A helical minibinder against a TlpA family protein disulfide reductase

The starting design, an 83-residue minibinder, rests its first two helices against a helical face of a TlpA family protein disulfide reductase from Odoribacteraceae. All structures and binding outcomes here are predicted, not measured.

Target: MDRIFRERVKRQDYLEEYQHYRDENNRLAKGQPAVPFTFQDVDGKEVSLSDLKGKYVYIDVWATWCGPCKMEIPYLKKLEEKLHGRNIYFVSISCDEGKAGWLKFVKDEKLGGIQLNTGGDQSFMQAILCHGIPRFLLIDKDGNYINANMSRPSEPETLKILESLPGL

Starting binder: SGLTEEEIFDRLIKLIFKALRIMVGNIEAFDVLAEIAFEVGGVEKLIEYLEKLKKDPEFSSNQKERLAEVIEELKEVVRIINQ

The binder's Ile13, Phe17, Phe30 and Phe38 cover the target's Tyr14, Tyr18 and Tyr21. The backbone around its first turn hydrogen-bonds to the target's Asn25 and Asn149, while binder residues 60 to 62 meet the target around Glu155. Every substitution is made in the binder, on the current lead, initially this design.

The first design carries Gly25→Tyr, at a turn glycine whose backbone bonds to the target's Asn25. In predicted binding, it is inferior to the current lead. The tyrosine reaches target Asn25, Leu28, Ala148 and Asn149, but the binder shifts and loses backbone bonds from positions 22 and 25. The turn probably has little room for a ring.

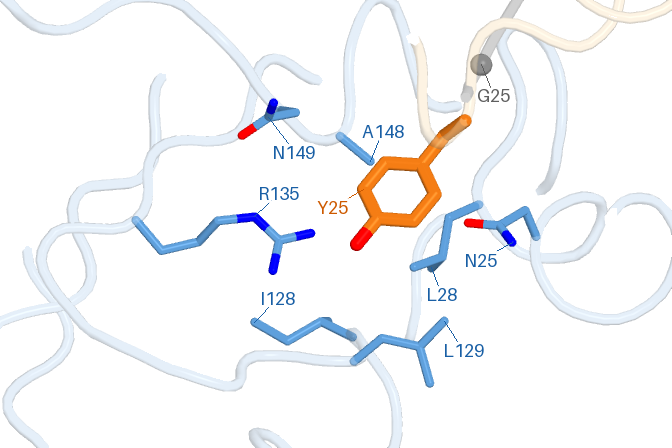
Gly25→Tyr near target Asn25, Leu28 and Asn149, with the old residue gray, the new orange and the target's residues blue. Here and below, any dashes link polar atoms that lie close in one sampled model; a bond that most other predictions lack is treated as absent in the text.

Asn26→Leu replaces a turn residue that only grazes the target's Asn25. The model indicates greatly impaired binding, with no reliable placement of the binder. So faint a contact cannot explain this; asparagine may instead shape the turn or cap the following helix.

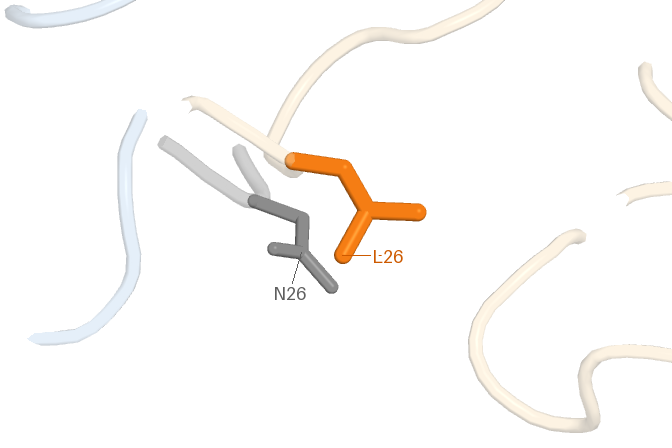
Asn26→Leu, with no target residue near enough to draw.

Phe9→Leu and Ser60→Lys come together. Phe9 has no consistent target partner, while Ser60 touches the target's Ser151 and hydrogen-bonds to its Glu155. The variant is predicted to lose affinity. Leu9 meets target Arg8, and Lys60 lies against target Ser151 and Glu157 without the hydrogen bond, a possible source of the loss.

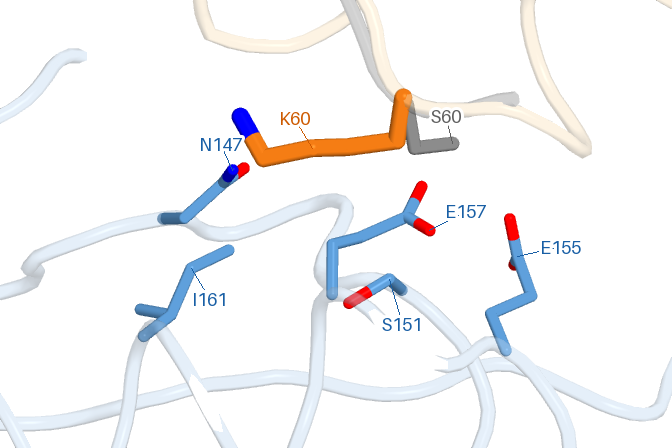
Ser60→Lys near target Ser151, Glu155 and Glu157.

Asp31→Tyr and Phe38→Leu alter the second helix, where Asp31 forms a salt bridge with the target's Arg22 and Phe38 lies against its Leu15 and Tyr18. The pair strongly disfavors binding in the model. The binder shifts, bringing Tyr31 to target Met1, Asp2 and Arg22, and Leu38 to target Ile4, Phe5 and Arg8. Losing either the charge pair or the aromatic contact could be responsible.

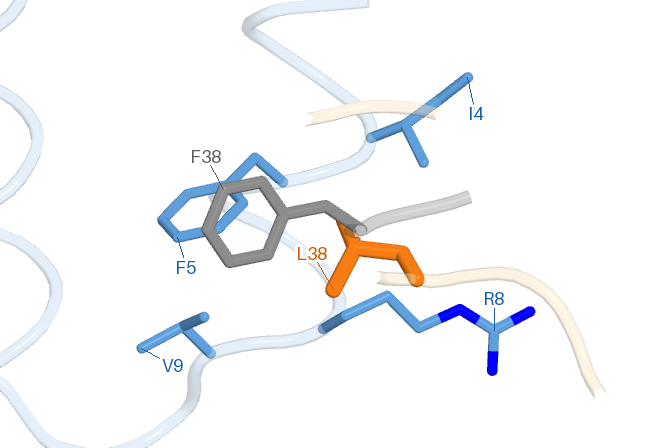
Phe38→Leu near target Ile4, Phe5 and Arg8, with the old binder laid onto the new pose.

Phe38→Ile changes only the ring beside the target's Leu15 and Tyr18. This is expected to make a poorer binder than the current lead. Ile38 finds no lasting contact, suggesting that a short, branched side chain cannot span the gap.

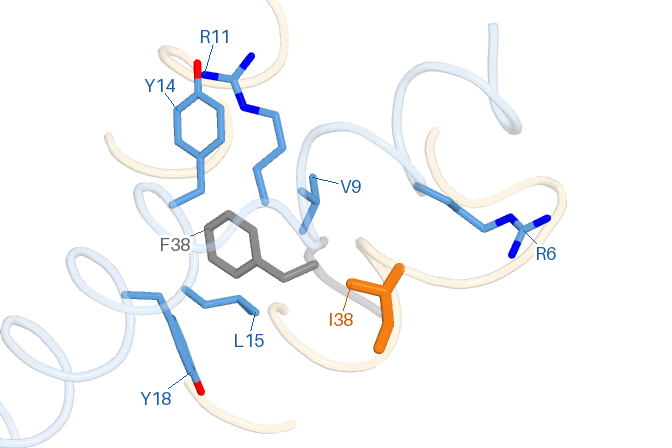
Phe38→Ile near target Tyr14, Leu15 and Tyr18.

Ser60→Lys is next made alone, replacing the hydroxyl that bonds to the target's Glu155. Modelled binding is severely impaired. Lysine keeps the contact with target Ser151 but forms no salt bridge with the nearby glutamates, so a small polar residue seems to fit better. Leu9 may have softened the earlier loss.

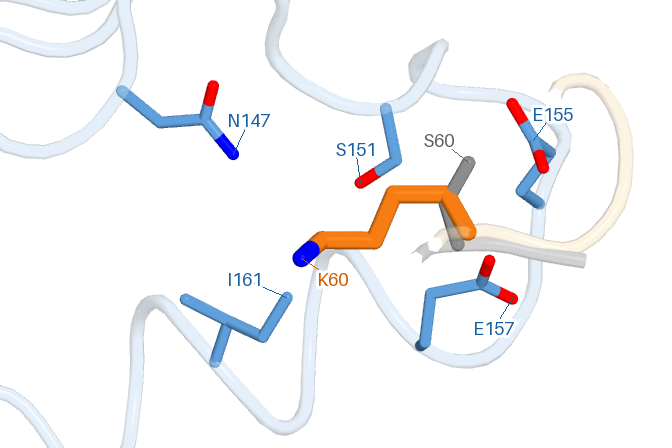
Ser60→Lys near target Ser151, Glu155 and Glu157.

Gly25→Met and Ile27→Tyr enlarge the glycine bonded to the target's Asn25 and the isoleucine resting on its Asn25 and Asn26. The variant is computed to lose much of its affinity. No dependable pose emerges; crowding at the turn is plausible, though neither substitution can be singled out.

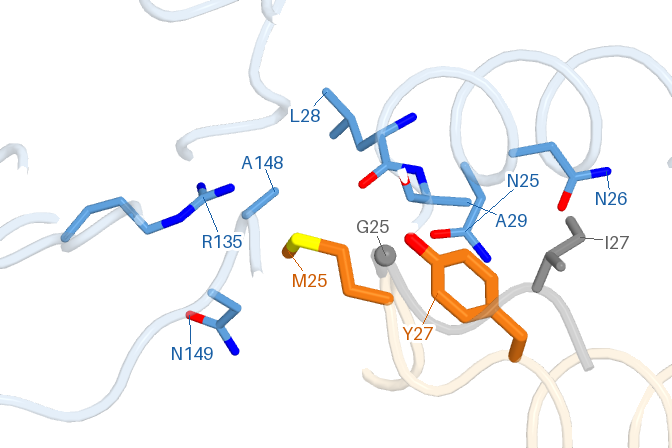
Gly25→Met and Ile27→Tyr near target Asn25, Asn26 and Leu28.

Phe17→Lys accompanies Gly25→Trp. Phe17 nestles among the target's Glu17, Tyr18 and Tyr21, and Gly25 bonds to its Asn25. Together the substitutions are predicted to weigh heavily against binding, and the complex is uncertain. A charge among the tyrosines or a bulky ring at the turn might each suffice.

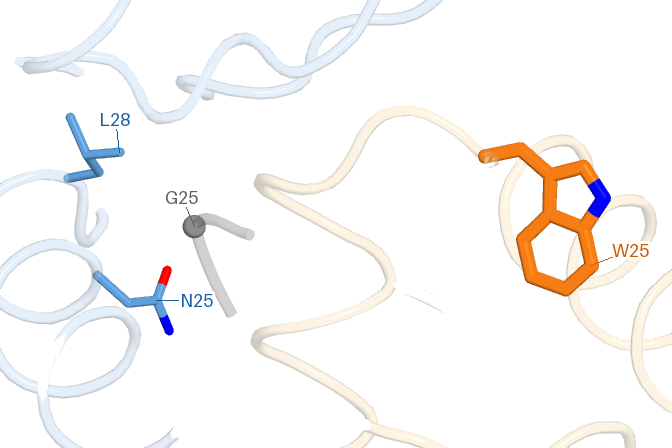
Gly25→Trp near target Asn25 and Leu28, with the variant laid onto the earlier design's pose.

Arg21→Lys exchanges positive side chains beside the target's His131. For predicted binding, the design falls below the current lead. Lys21 touches target Tyr21 and His131, yet backbone bonds from binder Ile22, Ser61 and Asn62 to the target disappear. Charge alone apparently does not define what fits here.

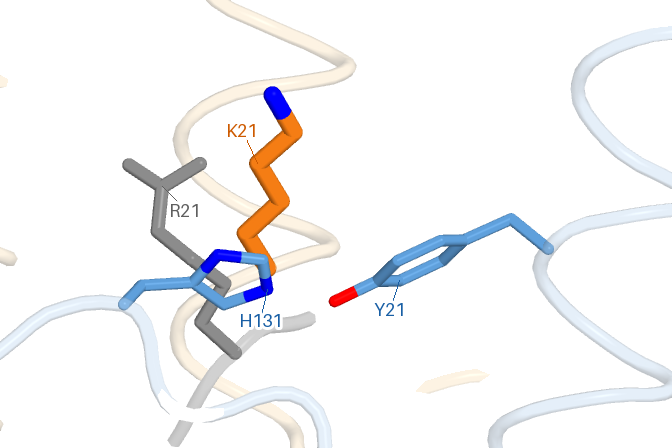
Arg21→Lys near target Tyr21 and His131.

Arg21→Lys is then paired with Phe38→Met, altering the contacts with the target's His131 and with its Leu15 and Tyr18. The calculation points to impaired binding. Lys21 touches only target Tyr21, and binder Ile22 again loses its bond to target Asn149. Met38 holds no steady contact, consistent with a preference for the ring.

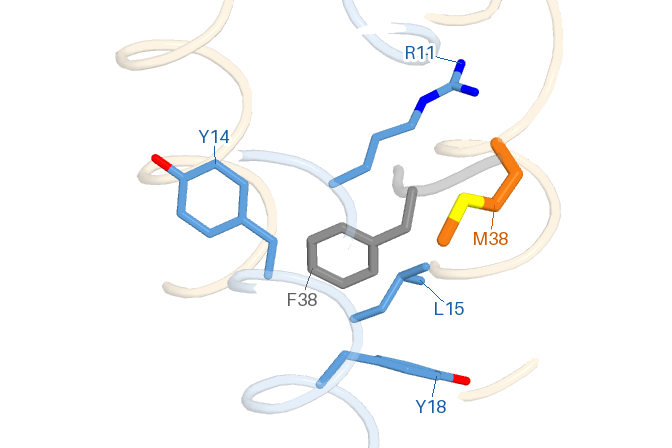
Phe38→Met near target Tyr14, Leu15 and Tyr18.

Glu5→Lys and Gly25→Ile replace a glutamate touching the target's Ile4 and the glycine bonded to its Asn25. The variant suffers a large predicted loss of affinity and cannot be placed with confidence. Every replacement of Gly25 has fared badly, although here the charge reversal may contribute.

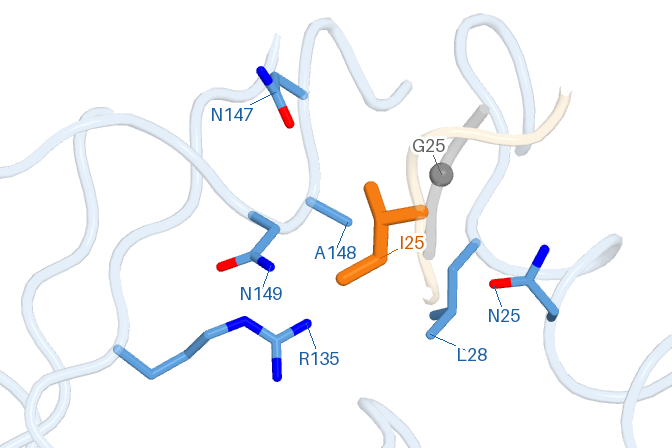
Gly25→Ile near target Asn25, Leu28 and Asn149.

Glu5→Asp and Arg21→Gln shorten the side chains touching the target's Ile4 and His131, respectively. The combination favors binding in the model and becomes the current lead. Both contacts persist, Asp5 adds a backbone hydrogen bond with target Arg8, and binder Gln63 bonds to the backbone of target Asn149. These bonds may explain the gain, but credit cannot be divided between the substitutions.

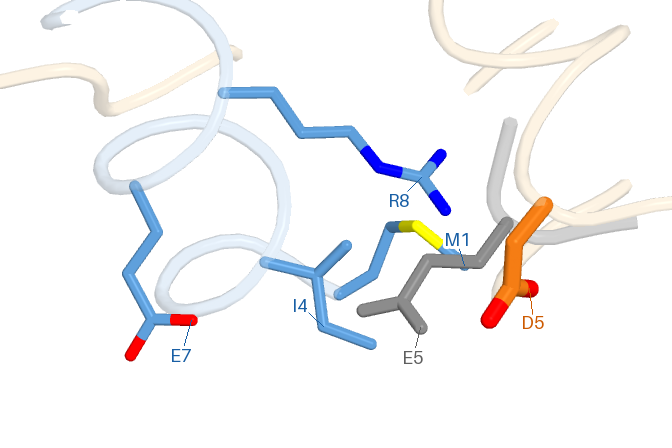
Glu5→Asp near target Ile4 and Arg8.

Ala34→Gly and Val40→Ile affect an alanine against the target's Tyr18 and a valine just brushing its Arg6. The design is expected to bind better than the current lead, and both substitutions are kept. Each new residue only skims the same partner, but binder Phe17 and Leu20 now meet target Tyr18, and Gln21 meets target Tyr21. Removing the methyl group may let the tyrosines settle against the first helix, though Ile40 could also matter.

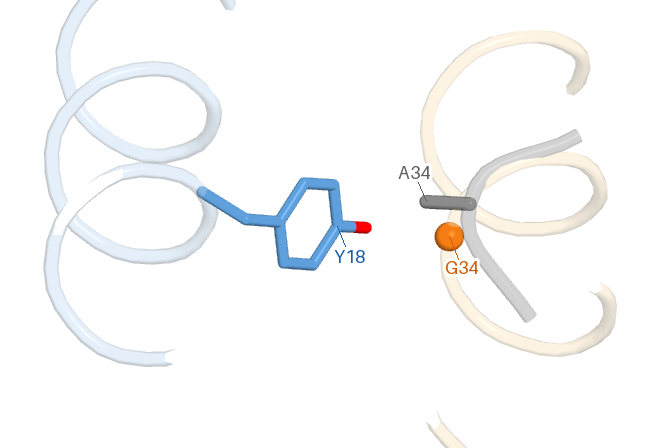
Ala34→Gly near target Tyr18.

Met23→Phe comes with Val24→Ile. Met23 grazes the target's Asn25, while Val24 touches its Leu129 and makes a backbone bond to its Asn149. Modelled binding is essentially unaltered, and the current lead stays. Phe23 makes only glancing contacts, and Ile24 retains target Leu129 but loses the bond. The extra bulk seems to buy little.

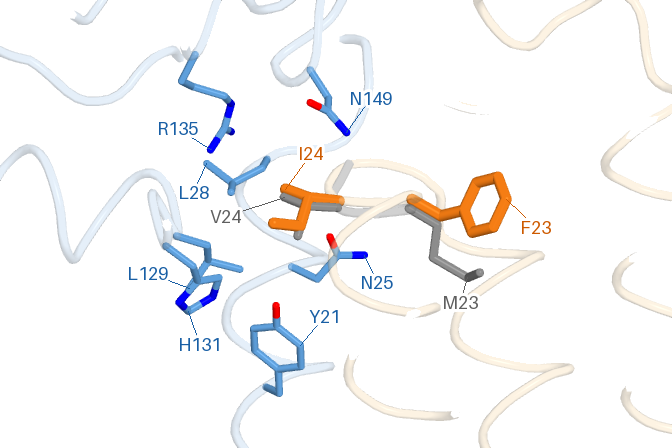
Met23→Phe and Val24→Ile near target Asn25, Leu129 and Asn149.

Ile27→Thr changes the start of the second helix, where isoleucine now touches the target's Ala29. The variant is predicted to gain affinity and becomes the current lead. Thr27 rests against target Asn26, and binder Glu6 gains a distant salt bridge with target Lys10. A smaller, polar side chain probably suits this asparagine-lined edge.

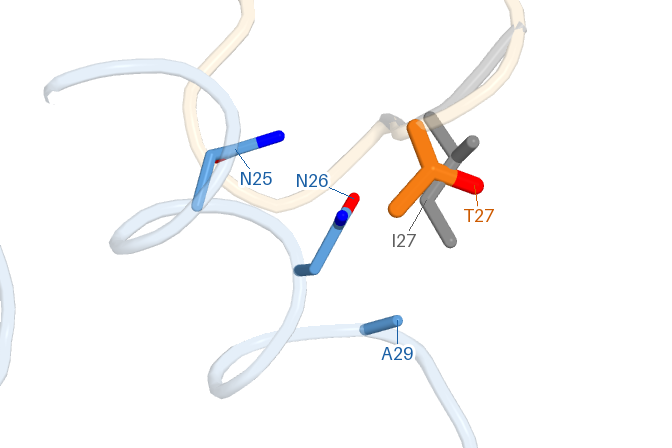
Ile27→Thr near target Asn25, Asn26 and Ala29.

Gly34→Ala and Asn62→Asp restore the methyl group beside the target's Tyr18, which glycine scarcely reaches, and replace an asparagine whose backbone bonds to its Glu155. The pair strongly disfavors predicted binding. Ala34 contacts target Tyr18 and Asp62 forms a salt bridge with target Arg152, but the bond to Glu155 is gone and binder Leu20 loses target Tyr18 and Tyr21. Either change could outweigh the new charge pair.

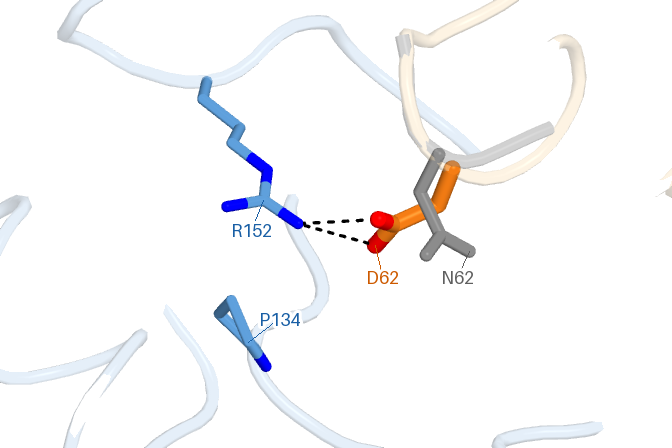
Asn62→Asp near target Pro134 and Arg152, with the old binder laid onto the new pose.

The best design overall carries Glu5→Asp, Arg21→Gln, Ile27→Thr, Ala34→Gly and Val40→Ile. It is predicted to bind far better than the start, with a confidently modelled interface.

Final binder: SGLTDEEIFDRLIKLIFKALQIMVGNTEAFDVLGEIAFEIGGVEKLIEYLEKLKKDPEFSSNQKERLAEVIEELKEVVRIINQ

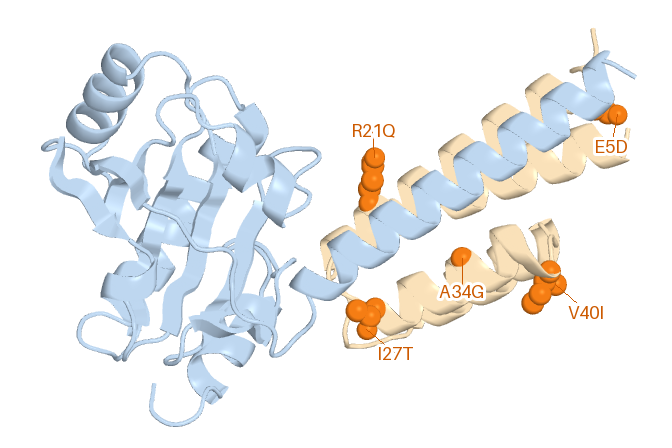
The final complex, with the target pale blue, the binder pale orange and the side chains that differ from the start as orange spheres.

Against this target, the predictions favor a hydrophobic, largely aromatic cover for its Tyr14, Tyr18 and Tyr21, supplied by binder Phe9, Ile13, Phe17, Leu20, Phe30 and Phe38. Aliphatic replacements for Phe38 are best avoided. Acidic binder residues at 5, 6 and 10 complement the target's Arg3 and Lys10.

At the turn, the predictions favor keeping binder Gly25 and Asn26, with backbone bonds to the target's Asn25 and Asn149, followed by a small polar Thr27. Binder Ser60, Ser61 and Asn62 suit the target's Ser151, Glu155 and Glu157. Binder Gln21 and Gly34 belong to favored pairs of substitutions, so their individual worth is less certain. The modelled results argue against bulk at binder position 25, leucine at 26 and lysine at 21 or 60, and against trading established backbone bonds for new side-chain contacts.